# Designing a minibinder for a phage ABA sandwich domain

The target is a phage ABA sandwich domain-containing protein from Pricia sp.

Target sequence: MDELNKKLAIWRFPTCEVEHFDYDNGEIRLSNRALTVPDDAFEDGIAPHFWSVGVFTQSLDACDKWLMPKLGSIVLWKAKLWAVDVSKDSPIYHAAADTLSLAFCLAVEKLIDGSK

Starting binder: SRAIEEIYEKVIGRGEASEELFAEAVRLLIRARKKDWPMLLEVARSIAEKEGIEFGVYLDPNKN

Co-folded model of the target and the binder:
């Protein structure tokens, strides 16, 4: 889970580093490597030097807030497992898992890997 | 477009429904042009109703 959450965090916030994971509080602690990097995540457009986001694999709210706005198309549904298809440009990436947040994170991971 | 016509006939015309057909409708929906979204949403909803599938969709209107 650490590697998946880290990959997602760095993809969303490419100028940041992951300091640590606080799973008891459901937070990923981030630090900004550059002092004045513009980022649409923040009201004034400048990321704080330190802040936290929710652990994506445990929080659909964190996925919705930070990851979903960076995608073009999302379809999610429940069968035996939660299933998610995501796309940013043309290729479609699919994953399934026991929880919706995990299925979403795995699908986005495939998108990240396929976009390189 | 022929794939869209074929799935529409199977689902709307013949009442076919399966998880496989739902997955195909989803893939067509994500790739489709905006003009075809209403038809494919009708297809996906029809299958979902018959199969008891709940689903959520977000499609970027500026994509394509």
């Amino acid at each position: 889970m650490d590697e998946l959450n880290k990959k997602l965090a760095i993809w969303r916030f490419p100028t940041c580093e992951v300091e640590h994971f606080d799973y008891d509080n459901g937070e990923i602690r981030l630090s900004n490597r550059a002092l004045t990097v513009p980022d649409d995540a923040f009201e004034d457009g400048i990321a704080p030097h330190f802040w936290s986001v929710g652990v994506f694999t445990q929080s659909l709210d964190a996925c919705d807030k930070w990851l979903m706005p960076k995608l073009g198309s999302i379809v999610l549904w429940k069968a035996k497992l939660w299933a998610v298809d995501v796309s940013k440009d043309s290729p479609i990436y699919h994953a399934a898992a026991d929880t919706l947040s995990l299925a979403f994170c795995l699908a986005v991971e495939k998108l990240i890997d396929g976009s390189k | 477009s022929r794939a869209i016509e074929e799935i529409y006939e199977k689902v709307i015309g013949r009442g076919e429904a399966s998880e496989e057909l739902f997955a195909e409708a989803v893939r067509l929906l994500i790739r489709a042009r905006k003009k075809d979204w209403p038809m494919l949403l009708e297809v996906a909803r029809s299958i979902a109703e018959k199969e008891g599938i709940e689903f959520g969709v977000y499609l970027d209107p500026n994509k394509n």

All structures here are predicted, and effects on binding are judged from those models rather than measured.

## Helix 2 and the face of the target's sheet

Binder Glu19, in helix 2, grazes target Ala79. True or false: Glu19Gln weakens binding relative to the starting design, our baseline.

Prediction: True, it binds less well. The model cannot place the variant reliably. So light a contact does not explain this, though the lost negative charge may matter.

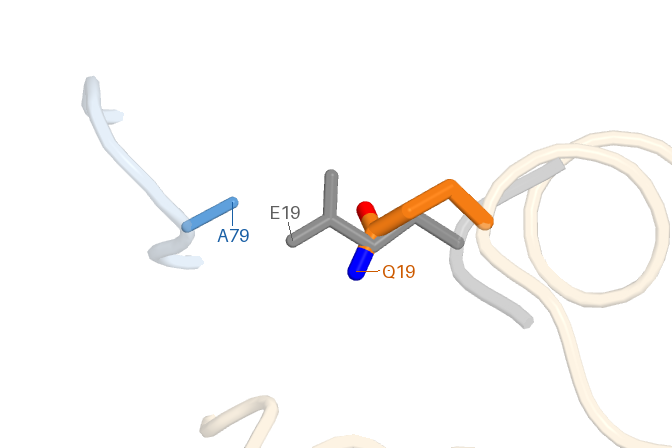
Glu19Gln beside target Ala79, with the old side chain gray, the new one orange and target residues blue. Each close-up shows one of several predicted models, with close polar atoms joined by dashes; the text counts only contacts that most of the models share.

Binder Val26, in helix 2, rests against target Val75, Trp77 and Asp85. Does Val26His hurt binding?

Prediction: Yes, it hurts, and no dependable binding position emerges. A larger, polar ring probably fits this mostly greasy spot poorly.

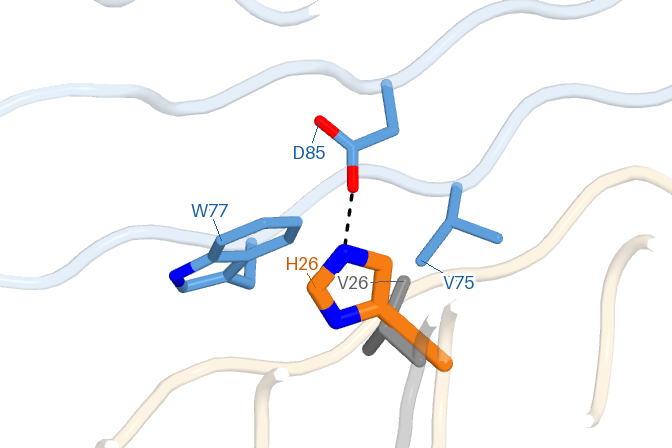
Val26His with target Val75, Trp77 and Asp85.

Binder Leu59, in a loop, brushes target Gly72 and Ser73. Is Leu59Tyr, with Glu19Ala and Val26Ile at the sites just seen, a good idea or a bad idea?

Prediction: Bad idea; binding drops and the docking is uncertain. Isoleucine may crowd position 26, but the charge at 19 is also gone.

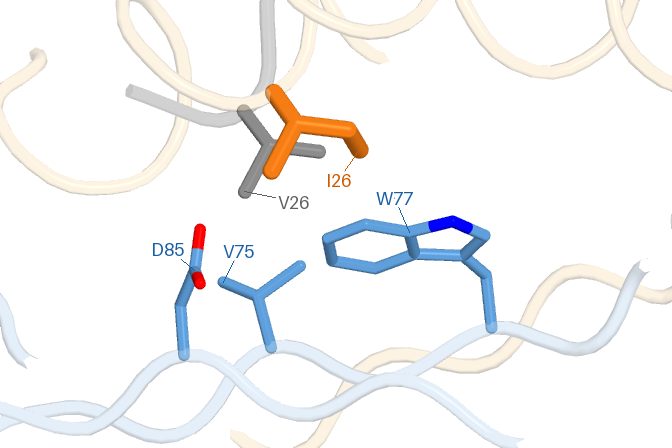
Val26Ile with target Val75, Trp77 and Asp85.

## The binder's strand and its surroundings

Binder Gly56, in the strand, forms a backbone hydrogen bond with target Leu76. Ile7 in helix 1 and Asp36 in helix 3 make no lasting target contact. If we introduce Ile7Val, Asp36Glu and Gly56Glu, does binding go down?

Prediction: No, it rises sharply, and all three swaps enter the baseline. Glu56 keeps the backbone bond, while the others stay off the target. Replacing flexible glycine plausibly steadies the strand, although no swap can be credited alone.

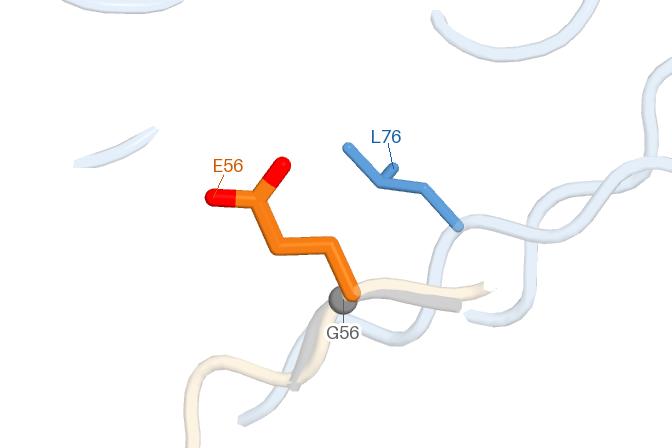
Gly56Glu beside target Leu76.

Binder Arg27, in helix 2, leans on target Ile92, while Ala3 in helix 1 and Lys63 in the tail have no regular partner. True or false: Ala3Glu, Arg27His and Lys63Pro together weaken binding.

Prediction: True, it binds less well. His27 still meets target Ile92 and the others remain unengaged, so the contacts offer no explanation.

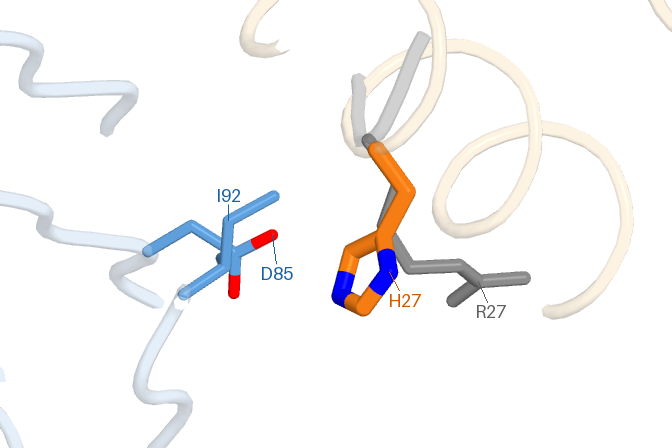
Arg27His with target Asp85 and Ile92.

Binder Ala23, in helix 2, skims target Trp77, Glu56 pairs with target Leu76, and Leu59 brushes target Gly72 and Ser73. Do Ala23Ile, Glu56Met and Leu59Phe hurt binding?

Prediction: Yes, badly, and the complex cannot be modelled with confidence. Added bulk at 23 or 59 may keep the surfaces apart.

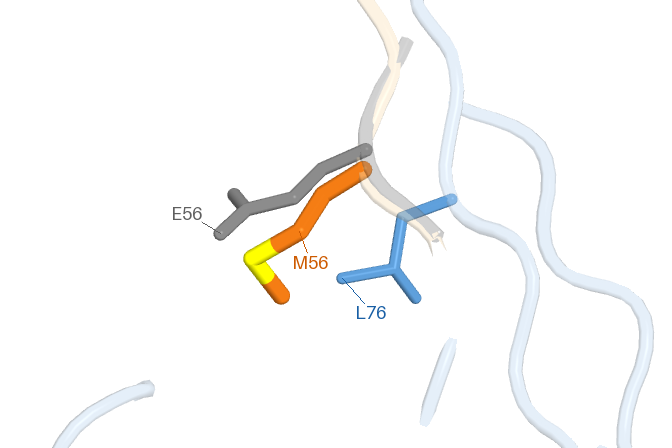
Glu56Met beside target Leu76.

Binder Glu19 lightly contacts target Ala79 and Lys80, Phe22 in helix 2 lies against target Trp77, and Glu56 pairs with target Leu76. Glu19Gly, Phe22Met and Glu56Asp: good idea or bad?

Prediction: Bad idea; binding falls steeply, with no trustworthy docking. Each swap is suspect: glycine loosens helices, methionine lacks an aromatic ring, and aspartate suits strands poorly.

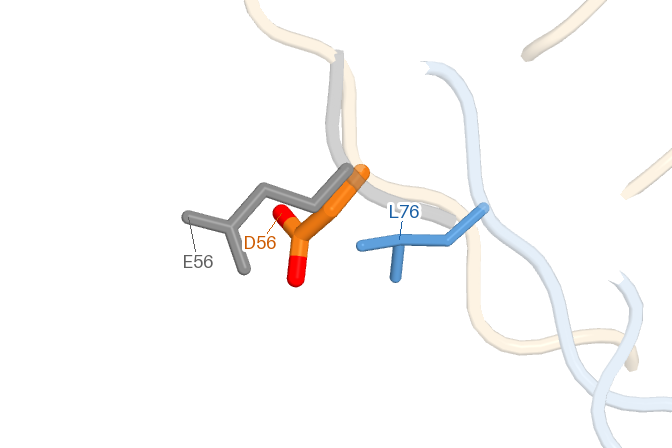
Glu56Asp beside target Leu76.

Binder Tyr58, in the strand, bonds to the backbone of target Ile74 and covers the side chains of target Ile74 and Leu76. If we introduce Tyr58Val, does binding go down?

Prediction: Yes, it drops. The backbone bond survives, but the side-chain packing disappears. Valine likes strands, yet seems too short to cover this hydrophobic pair.

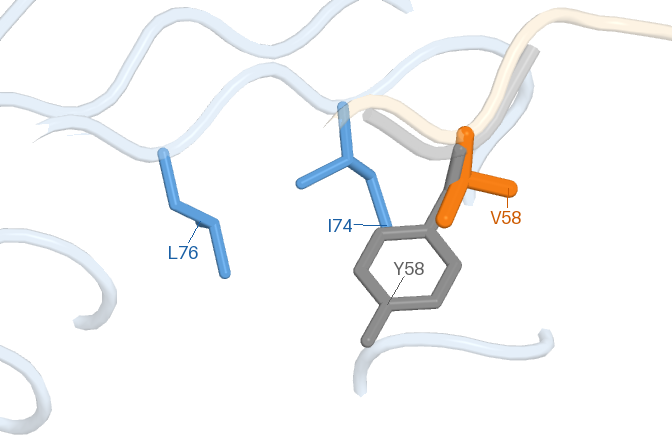
Tyr58Val with target Ile74 and Leu76.

Binder Val57, in the strand, sits on target Val75. In the tail, Asp60 nestles against target Gly72 with a backbone bond, and Lys63 is free. True or false: Val57Met, Asp60Ala and Lys63Leu weaken binding.

Prediction: True, by a wide margin. Met57 still meets target Val75, and Ala60 still touches target Gly72 but bonds to target Ser73 instead. Binder Val26 gains contact with target Trp77, while Ile30 loses target Asp85. These shifts suggest that the binder seats differently.

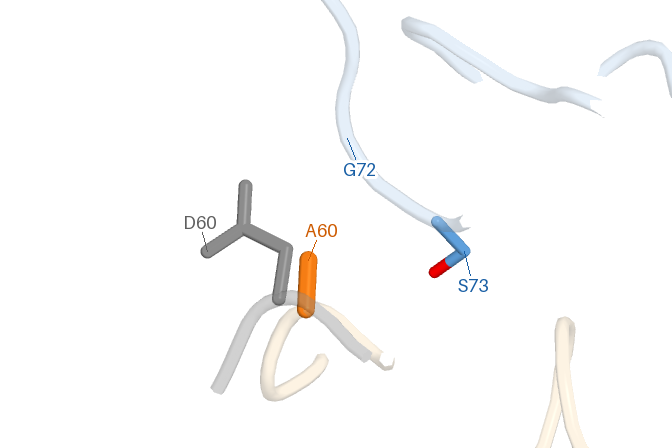
Asp60Ala with target Gly72 and Ser73.

## The hydrophobic patch from Val75 to Ile92 of the target

Binder Ala44, in helix 3, makes no lasting contact with the target. Does Ala44Met hurt binding?

Prediction: No, it helps, and Met44 joins the baseline. It just reaches target Val75, so the long, flexible side chain may fill spare room between the binder's core and the interface.

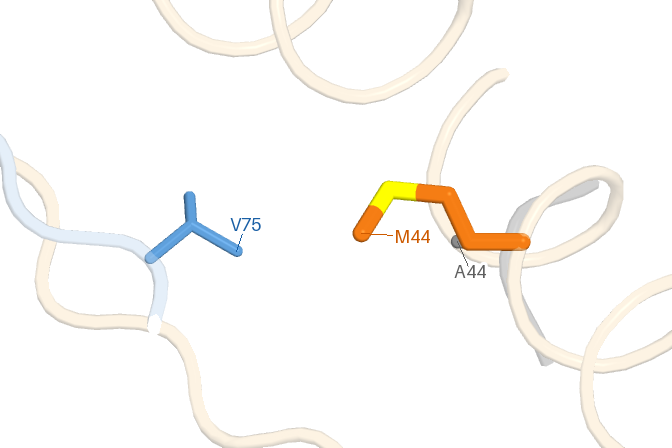
Ala44Met near target Val75.

Binder Arg27 now grazes target Ile92, Arg31 in helix 2 presses on it, and Tyr58 covers target Ile74 and Leu76. Arg27Lys, Arg31Tyr and Tyr58Ala: good idea or bad?

Prediction: Bad idea; binding plunges and the placement becomes unreliable. Losing the ring at 58 probably contributes, as it did with valine.

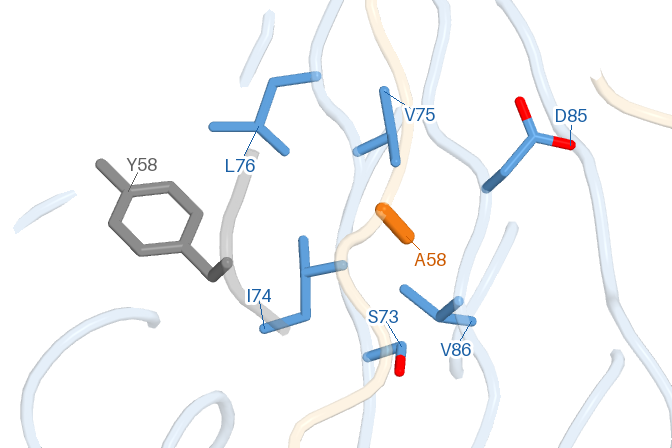
Tyr58Ala laid onto the earlier design's pose, with target residues including Ile74, Val75 and Leu76.

Binder Ile30, in helix 2, fits among target Ser73, Val75, Asp85 and Ile92. Arg31 meets target Ile92, and Glu56 pairs with target Leu76. If we introduce Ile30Ala, Arg31Gln and Glu56Lys, does binding go down?

Prediction: Yes, a long way, and no convincing complex forms. Alanine likely leaves a hollow at 30, though reversing the charge at 56 could also matter.

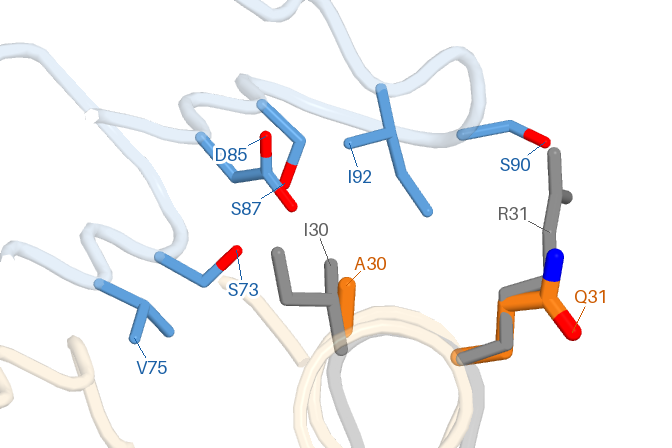
Ile30Ala and Arg31Gln with target residues including Ser73, Val75, Asp85 and Ile92.

Binder Glu19 now rests on target Ala79, Val57 on target Val75, and Tyr58 on target Ile74 and Leu76. True or false: Glu19Asp, Val57Leu and Tyr58Val weaken binding.

Prediction: True, it binds less well. Asp19 only skims target Ala79, Leu57 holds its contact, and binder Asp60 shifts its bond from target Gly72 to Ser73. Val58 again keeps only its backbone bond, which could be enough to explain the decline.

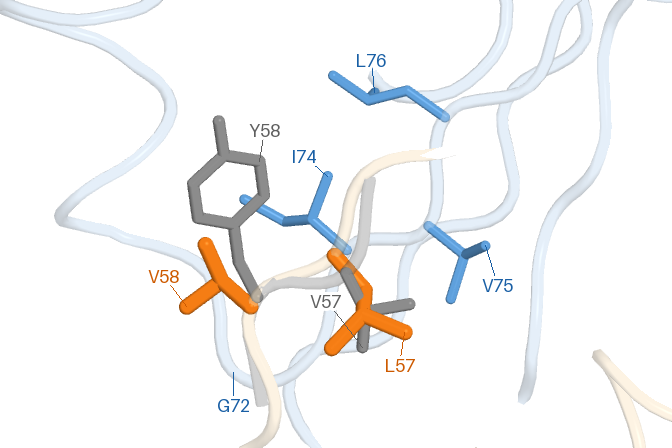
Val57Leu and Tyr58Val with target Gly72, Ile74, Val75 and Leu76.

Binder Ile53, in a loop, and Phe55, in the strand, both lie against target Trp77, while Glu19 meets target Ala79. Do Glu19Ser, Ile53Lys and Phe55Tyr hurt binding?

Prediction: Yes, severely, and the binder's position is left in doubt. A charge and a hydroxyl probably sit poorly around the tryptophan, though position 19 changes too.

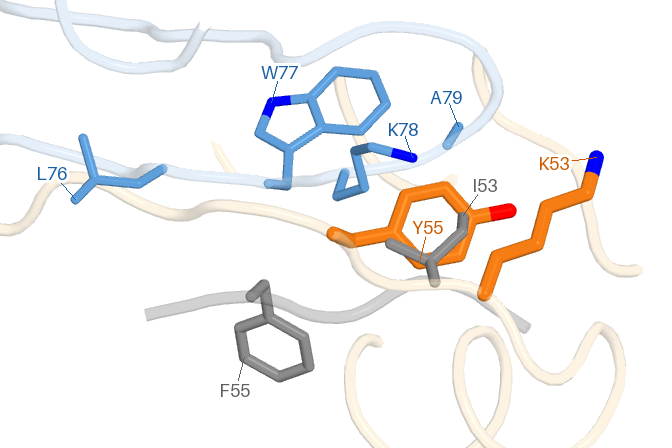
Ile53Lys and Phe55Tyr laid onto the earlier design's pose, with target Leu76, Trp77, Lys78 and Ala79.

## The rim and the strand edge

Binder Arg31 touches target Ile92, whereas Glu24 in helix 2 and Arg33 in a loop stay clear of the target. Glu24Leu, Arg31Gln and Arg33Lys: good idea or bad?

Prediction: Neither, really. Binding holds steady, and the baseline is unchanged. Gln31 still meets target Ile92 and the others stay clear, suggesting that this contact needs reach more than charge.

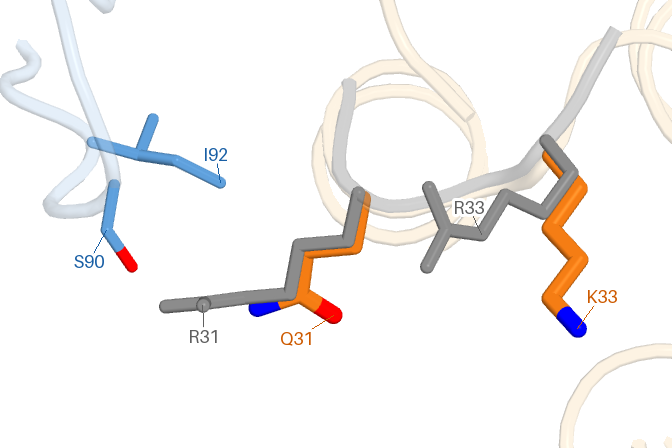
Arg31Gln and Arg33Lys with target Ser90 and Ile92.

Binder Glu56 holds target Leu76 through the backbone. If we introduce Glu56Thr, does binding go down?

Prediction: No, it stays about level, and the baseline keeps Glu56. Strand-friendly threonine preserves the bond, so a negative charge appears unnecessary here.

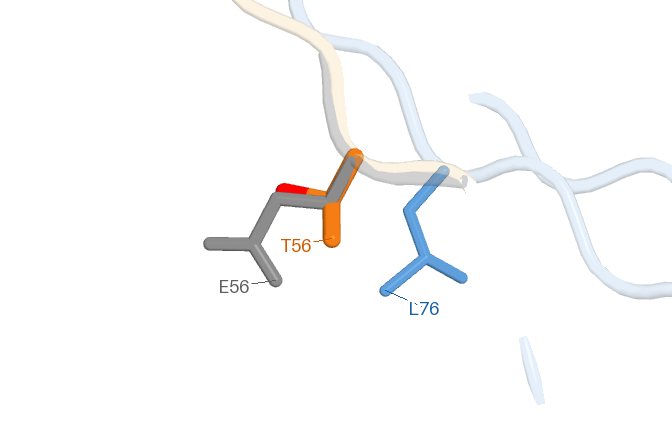
Glu56Thr beside target Leu76.

Binder Glu19, Arg31 and Glu56 meet target Ala79, Ile92 and Leu76, respectively. True or false: Glu19Phe, Arg31Lys and Glu56Phe weaken binding.

Prediction: True, it binds far less well. Those contacts all persist, but Phe56 now also lies on target Leu76, and binder Tyr58 loses its hold there. The new ring may displace a more useful one, although Glu19 is lost as well.

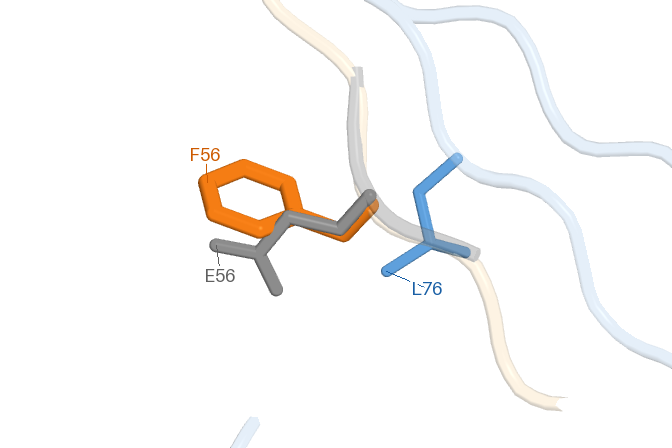
Glu56Phe beside target Leu76.

Binder Glu54, in the strand, bonds to the backbone of target Lys78. Arg27 grazes target Ile92, and Leu59 brushes target Gly72 and Ser73. Do Arg27Leu, Glu54Thr and Leu59Phe hurt binding?

Prediction: Yes, greatly. Thr54 keeps the bond, Leu27 settles on target Ile92 and Phe59 on target Ser73, but binder Ala23 leaves target Trp77. The new packing may tilt the binder, and removing an acid beside the target's lysine may add to the cost.

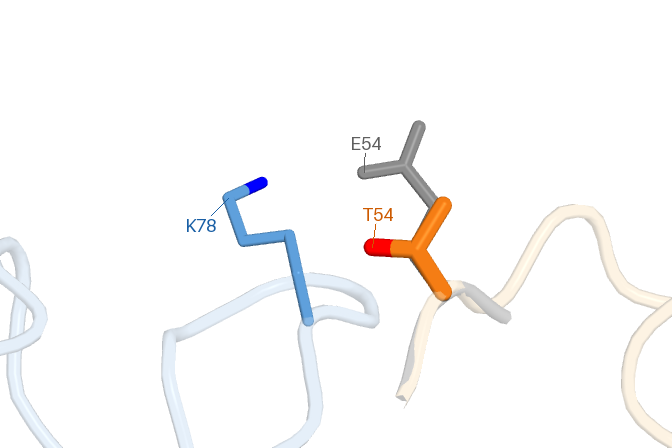
Glu54Thr beside target Lys78.

Binder Met44 just reaches target Val75, Val57 sits on it, and Glu56 pairs with target Leu76. Met44Ser, Glu56Arg and Val57Ala: good idea or bad?

Prediction: Bad idea; binding falls sharply. Ser44 loses the target, and Ala57 only grazes target Ile74 and Val75. Arg56 keeps its bond and leans on target Leu76, but binder Ala23 leaves target Trp77 and Asp60 loses its bond to target Gly72. Thinner packing around target Val75 is a likely contributor.

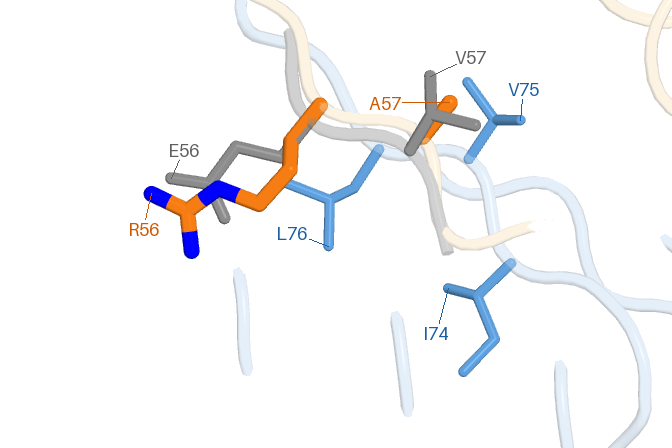
Glu56Arg and Val57Ala with target Ile74, Val75 and Leu76.

## What this target wants

The best design carries Ile7Val, Asp36Glu, Ala44Met and Gly56Glu. Its interface is confidently modelled, and it is predicted to bind far better than the starting design.

Final binder: SRAIEEVYEKVIGRGEASEELFAEAVRLLIRARKKEWPMLLEVMRSIAEKEGIEFEVYLDPNKN

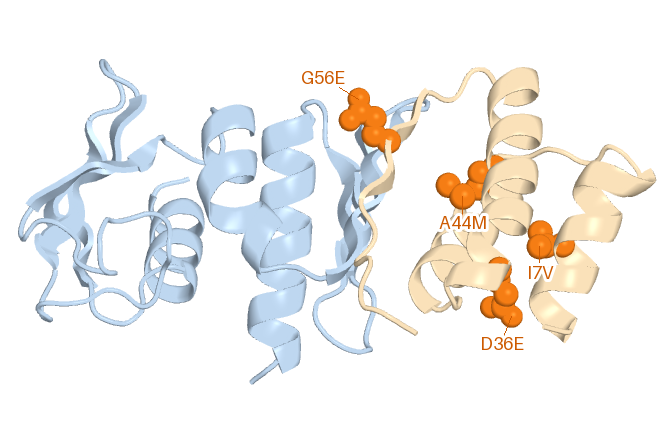
The final complex, with the target pale blue, the binder pale orange and side chains that differ from the start as orange spheres.

The predictions favor a binder strand that extends the target's sheet, with backbone bonds from binder positions 54, 56, 58 and 60 to target Lys78, Leu76, Ile74 and Gly72. Glutamate and threonine serve about equally at 56. Position 58 appears to need a large side chain, such as tyrosine, over target Ile74 and Leu76.

On the sheet's face, the models favor close hydrophobic packing: binder Phe22, Ala23, Ile53 and Phe55 around target Trp77, and Val26, Ile30, Val57 and Met44 around target Val75. At the rim they favor glutamate at 19, while 31 appears to accept arginine or glutamine against target Ile92.

Single swaps argue for avoiding glutamine at 19, histidine at 26 and valine at 58. Combined swaps warn, less certainly, against shrinking 30 or 57, making 53 or 55 more polar, and placing aromatic rings at 56 or 59.